# Fitting a minibinder to a Flammeovirga redoxin

The surface this minibinder covers on a redoxin domain-containing protein from Flammeovirga spans several helices, a strand and the loops beside them, mixing aromatic side chains with charges and exposed backbone. The binder, 86 residues long, meets it with two helices. All structures here are computed, as is every verdict on whether a mutation strengthens binding, weakens it or leaves it alone.

Target: MRMHFRIFIIMLLLSSCQQNESDFLKNINSLSLIQVSKSNDFNSDKTIYTFFNTTCHYCQIEIKEIKDNSELEFRDISFILISDENIEVLKEFIKTENLVKINNIKIYKCDELEFFQTFPASKTPTSWVIENNKCIYRELGWTPMKKLLSKFKE

Starting binder: SKIIIIIIKIIEAAALYLQLLIKDQQEFNEYQRRQYSDDGDYSDDGDYEEHREEQAREYRQQRQGRLRRLLQYFLEYVRELLQQLQ

The two are predicted to dock like this:
Amino acid sequence: MRMHFRIFIIMLLLSSCQQNESDFLKNINSLSLIQVSKSNDFNSDKTIYTFFNTTCHYCQIEIKEIKDNSELEFRDISFILISDENIEVLKEFIKTENLVKINNIKIYKCDELEFFQTFPASKTPTSWVIENNKCIYRELGWTPMKKLLSKFKE
Amino acid sequence: SKIIIIIIKIIEAAALYLQLLIKDQQEFNEYQRRQYSDDGDYSDDGDYEEHREEQAREYRQQRQGRLRRLLQYFLEYVRELLQQLQ
Repeated sequence: MRMHFRIFIIMLLLSSCQQNESDFLKNINSLSLIQVSKSNDFNSDKTIYTFFNTTCHYCQIEIKEIKDNSELEFRDISFILISDENIEVLKEFIKTENLVKINNIKIYKCDELEFFQTFPASKTPTSWVIENNKCIYRELGWTPMKKLLSKFKE
Repeated sequence: SKIIIIIIKIIEAAALYLQLLIKDQQEFNEYQRRQYSDDGDYSDDGDYEEHREEQAREYRQQRQGRLRRLLQYFLEYVRELLQQLQ
């Protein structure tokens, strides 16, 4: 705990007022993410990252949209869900929501302070639409998934 | 002196904490500005407007919780530094 807080202080000192969607992949890759979901080899040039919380009402709505359409309209989309909650909470969520059998969903744990420093004032849910390794759209808050899908160019 | 070093560390931590508060306030103001402009494609859907209000309420609650935890992390760090003077 003390070591993690000192690391955050150092990272905050190195962090300038950086905020932009064009640097999303650099910023997300700088995080110490722990994969909580089962490993799989699904990959796509169409990816949606979502910062979420298991108790957030609109997060639950978004995840249900993904689950209900994962083998149909969303089968070619990679969903990367990131939460700062305890790993045991996330493991229970995966079990309860039966997410293990969905190949195009990956769930990661992040550190709360590290995430907040990198993406200040993130609301759950917040989504980033990535196409060909470039962030093309960011939505703060929930919107119907069809709006996020409409941002993909092909 | 050890006291001077600890004071400098506290000032640096406070500056970083304030920087995060400023960024949080800027994002919240931007979120509220977007909500007020009501220029989205779903603005004429009554269900979507109710979702907008519910989401804004949820965001304020989430924000309050995160700001409280950020303050707690800061205060715990300061307490640990002050304990080094014992």

Each design is compared with the baseline, the best design up to that point.

## Along the second helix

The first design changes E to V at position 58 and R to N at position 69, and is expected to be a weaker binder. The binder's E58 hydrogen-bonds to the backbone of target H57 and pairs with target K123, while valine finds no lasting partner. N69 trades a salt bridge to target E112 for a hydrogen bond. Either loss could matter.

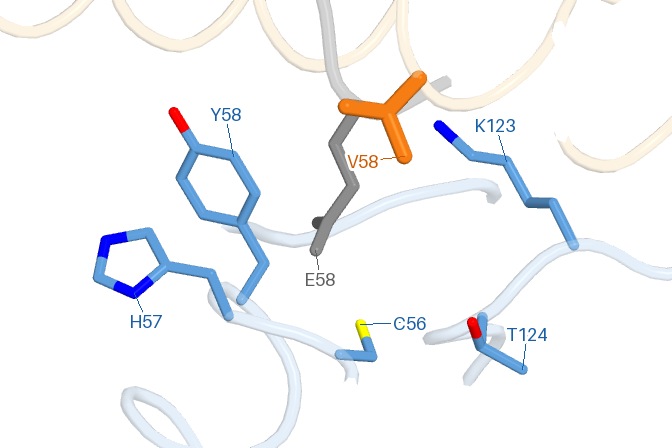
E to V at position 58 near target H57 and K123, with the old side chain gray, the new one orange and target residues blue. These views use one predicted model apiece and draw its polar contacts as dashes; the text goes by what most predictions agree on, which may be fewer bonds.

Q to I at position 62, with Y to V at position 73, is expected to hurt badly. The binder's Q62 hydrogen-bonds to target T124, and its Y73 rests on target F5 and L113 while bonding to E112. Neither replacement has a polar side chain, but the complex cannot be modelled reliably, so the cause stays uncertain.

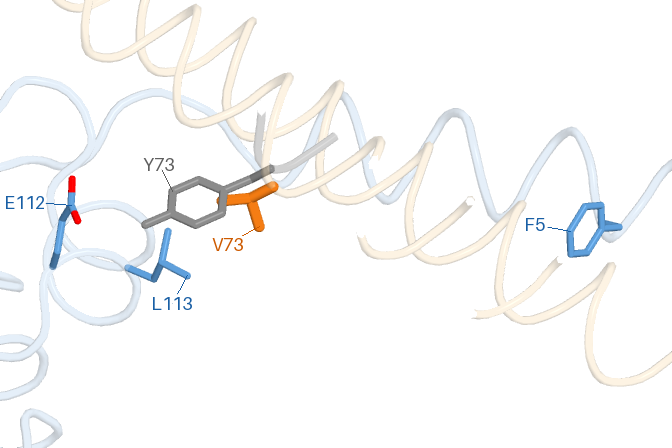
Y to V at position 73, with target F5, E112 and L113.

Changing L to M at position 16 and E to Q at position 58 is expected to make little difference. The binder shifts: M16 leaves target I9 and L12 and grazes Q117, while Q58 lies against the target's Y58. The old contacts at both positions appear dispensable in this pose.

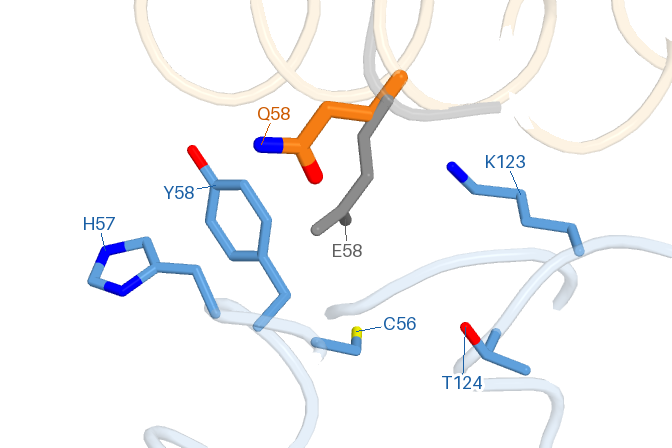
E to Q at position 58, with target H57, Y58 and K123.

With E to R at position 27 and R to E at position 69, a much weaker binder is expected. Both mutations break salt bridges and put like charges together: binder R27 beside target R138, and binder E69 beside target E112. Repulsion is a likely cause.

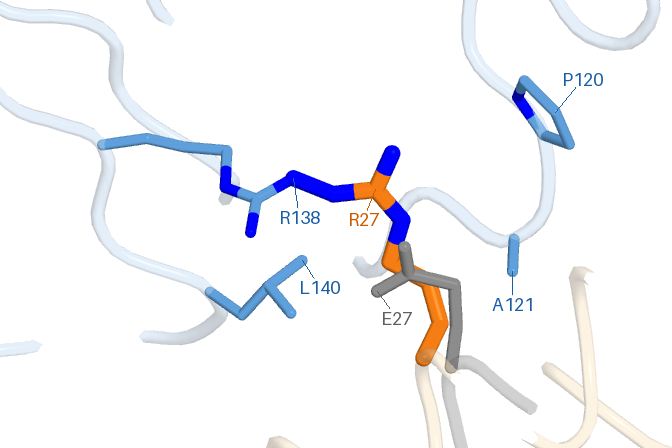
E to R at position 27, with target A121, R138 and L140.

E to P at position 58 plus R to Y at position 69 is expected to hurt severely. No trustworthy pose emerges. The mutations remove the charges that paired with target K123 and E112, and proline may also distort the helix.

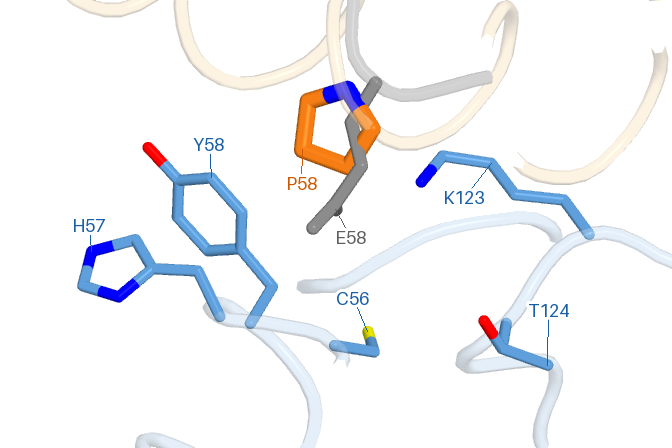
E to P at position 58, overlaid on the baseline pose near target H57 and K123.

## Around the target's aromatic side chains

On its own, D to I at position 24 is expected to help. Aspartate sat against target A121; isoleucine packs on target F116, probably a better match of nonpolar surfaces. The pose adjusts, bringing binder K23 onto F116 too, and binder L16 and L20 onto target Q117. This design becomes the baseline.

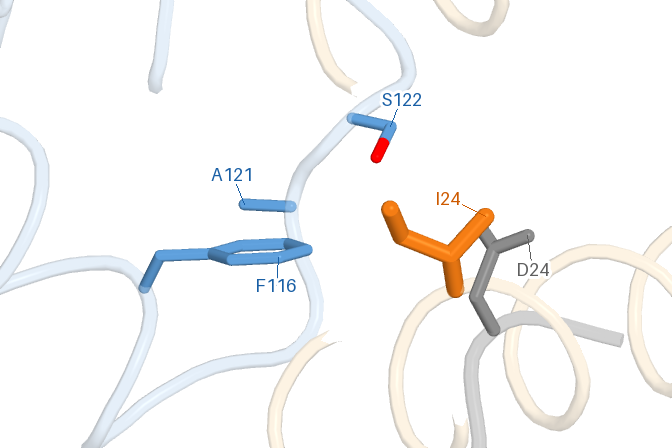
D to I at position 24, with target F116, A121 and S122.

Next come I to T at position 24 and H to E at position 51, which together are expected to hurt. The smaller, more polar threonine only brushes target F116. The binder's H51 nestled against target Y58 and W142 and hydrogen-bonded to the tyrosine, whereas glutamate hardly reaches either ring.

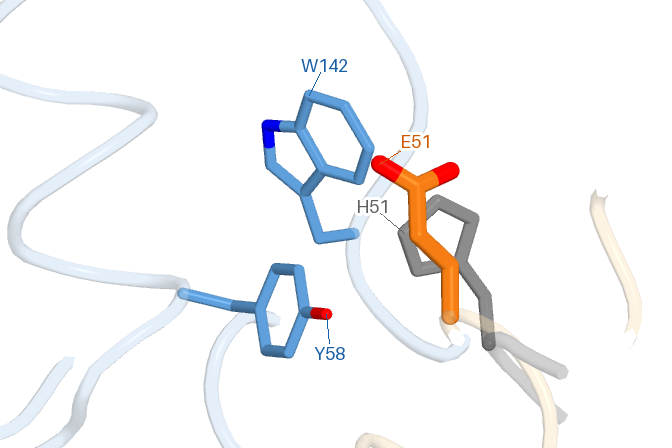
H to E at position 51, with target Y58 and W142.

A design with E to Y at position 58 and Y to R at position 73 is expected to be a far weaker binder. The new tyrosine keeps the bond to target H57's backbone, and R73 gains a salt bridge to target E112. However, binder H51 loses its hold on target Y58 and W142, perhaps crowded out by the added ring.

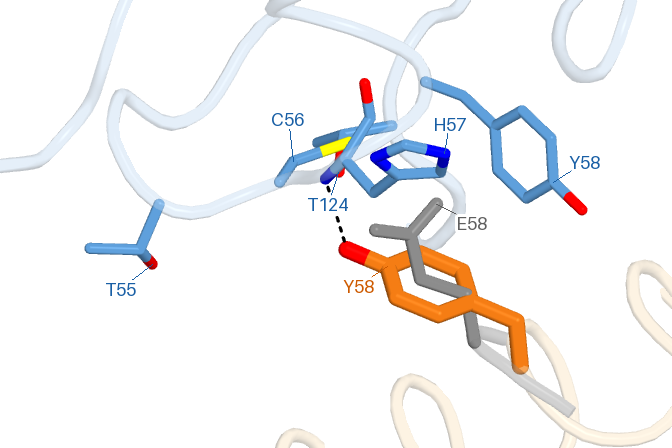
E to Y at position 58, with target C56, H57 and Y58.

K to A at position 23 and Q to D at position 55 are expected to give a stronger binder. A23 gives up contact with target F116 and Q117 but still touches P120. D55 preserves glutamine's packing on target Y58 and W142 and its bond to the W142 backbone, and adds a salt bridge to target K123. As the pose shifts, binder D39 also pairs with target K147. The new charge pairs may explain the gain, and both mutations join the baseline.

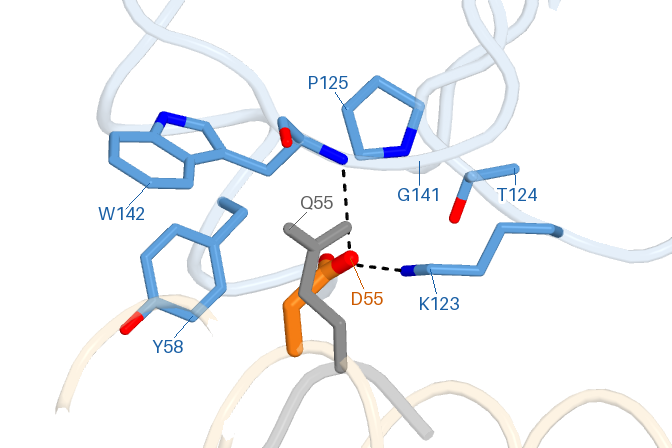
Q to D at position 55, with target Y58, K123 and W142.

## The target loop from P120 to T124

Shortening two acids, E to D at position 27 and E to D at position 76, is expected to hurt. In this baseline, binder E27 hydrogen-bonds to the side chain of target S122 and the backbone of S122 and K123. D27 keeps only the S122 backbone bond among these, though it pairs with target R138. Position 76 has no persistent contact either way.

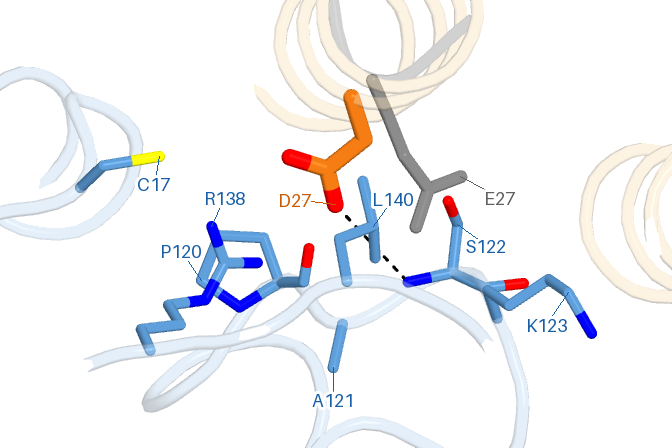
E to D at position 27, with target S122, K123 and R138.

A much weaker binder is expected from I to D at position 24 with Q to Y at position 62. The first mutation undoes the packing on target F116. The second leaves a ring against target K123 and T124, without glutamine's hydrogen bonds. The binder moves, and its E27 loses contact with target S122.

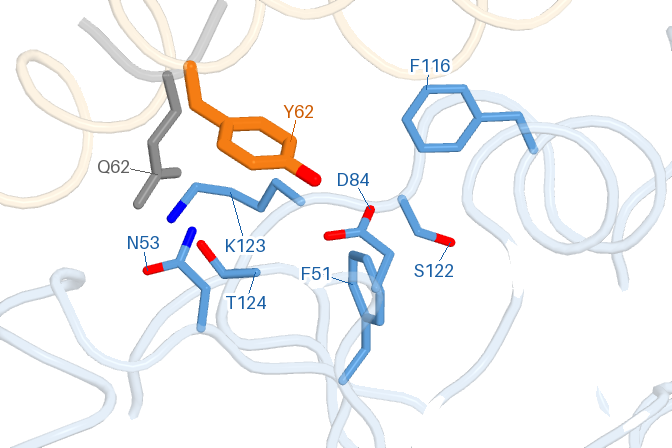
Q to Y at position 62, with target S122, K123 and T124.

E to D at position 27, this time alone, is expected to hurt. Aspartate bonds to target S122 and pairs with R138, but lets go of A121 and the K123 backbone. Glutamate's extra reach seems worth more than that salt bridge, and this mutation could account for the earlier result with position 76.

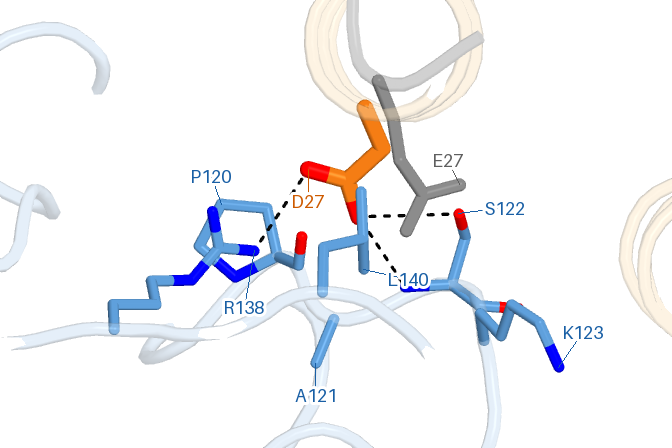
E to D at position 27, with target A121, S122, K123 and R138.

Introducing L to Y at position 16 and R to F at position 66 is expected to help. Like leucine, Y16 packs on target Q117, but it also hydrogen-bonds to it and reaches target F5. F66 sacrifices salt bridges to target D84 and E112 while staying against E112, F116 and S122. An aromatic ring plausibly suits that spot, though the credit cannot be divided. Both mutations are carried forward.

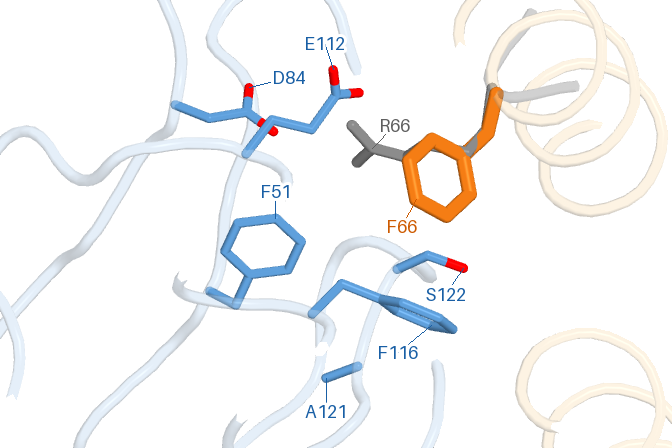
R to F at position 66, with target D84, E112, F116 and S122.

E to W at position 27, paired with F to R at position 66, is expected to hurt greatly. R66 recovers its salt bridges. In a shifted pose, W27 spreads over target P120, A121, R138 and L140 but makes none of glutamate's hydrogen bonds. Earlier baselines tolerated R66, which casts suspicion on the tryptophan.

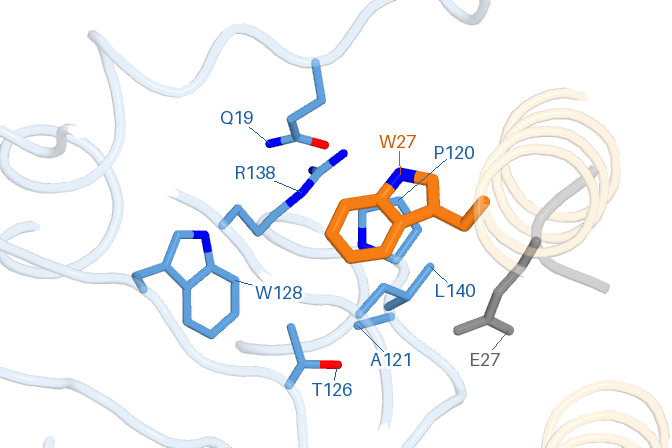
E to W at position 27, with target P120, A121, R138 and L140.

## Beside target K123, L140 and W142

D to H at position 55 with Q to L at position 62 is expected to yield a far weaker binder. The prediction settles on no reliable pose. The pair removes the acid facing target K123 and the amide bonded to target T124, and either could be responsible.

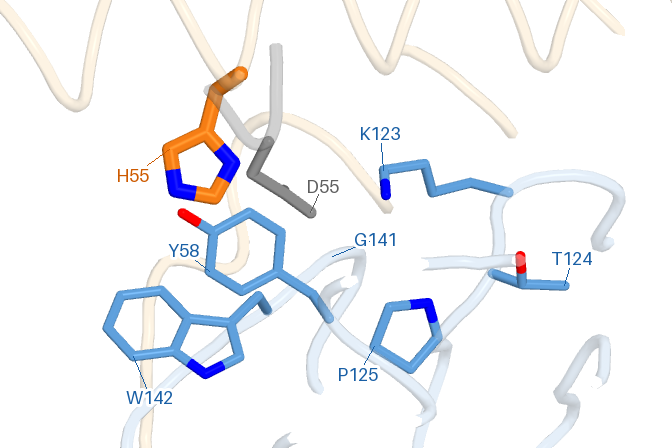
D to H at position 55, overlaid on the baseline pose near target Y58, K123 and W142.

Y to E at position 31 and F to W at position 74 are expected to hurt heavily. In the baseline, binder Y31 lies on target K123 and L140, and binder F74 touches target F5. Losing one ring or enlarging the other might spoil the fit, but the new pose is too uncertain to tell.

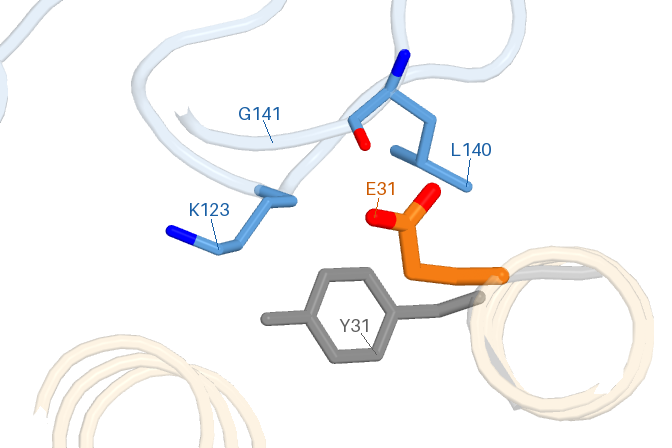
Y to E at position 31, overlaid on the baseline pose near target K123 and L140.

## What this surface asks for

The best design carries L to Y at position 16, K to A at position 23, D to I at position 24, Q to D at position 55 and R to F at position 66. Its interface is modelled with confidence, and it is expected to be a much stronger binder than the start.

Final binder: SKIIIIIIKIIEAAAYYLQLLIAIQQEFNEYQRRQYSDDGDYSDDGDYEEHREEDAREYRQQRQGFLRRLLQYFLEYVRELLQQLQ

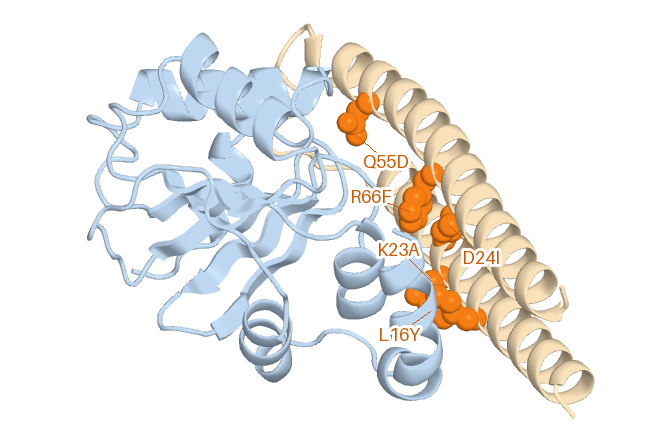
The final complex, with the target pale blue, the binder pale orange and side chains that differ from the start as orange spheres.

The predictions favor nonpolar cover for target F116, from the binder's I24 and F66, and rings near target F5, from its Y16 and Y73. They also favor well-placed polar groups on the binder: E27 reaching the target's S122 loop, D55 facing K123, Q62 bonding to T124 and R69 pairing with E112. Binder H51 against target Y58 and W142, and binder Y31 against L140, look worth keeping.

The evidence is most direct at positions 24 and 27, where mutations were tested alone; the rest is inferred from pairs. The predictions argue against placing like charges beside target R138 or E112, shortening the binder's E27, putting proline within a helix, or trading the hydrogen bonds at binder positions 27 and 62 for bulk.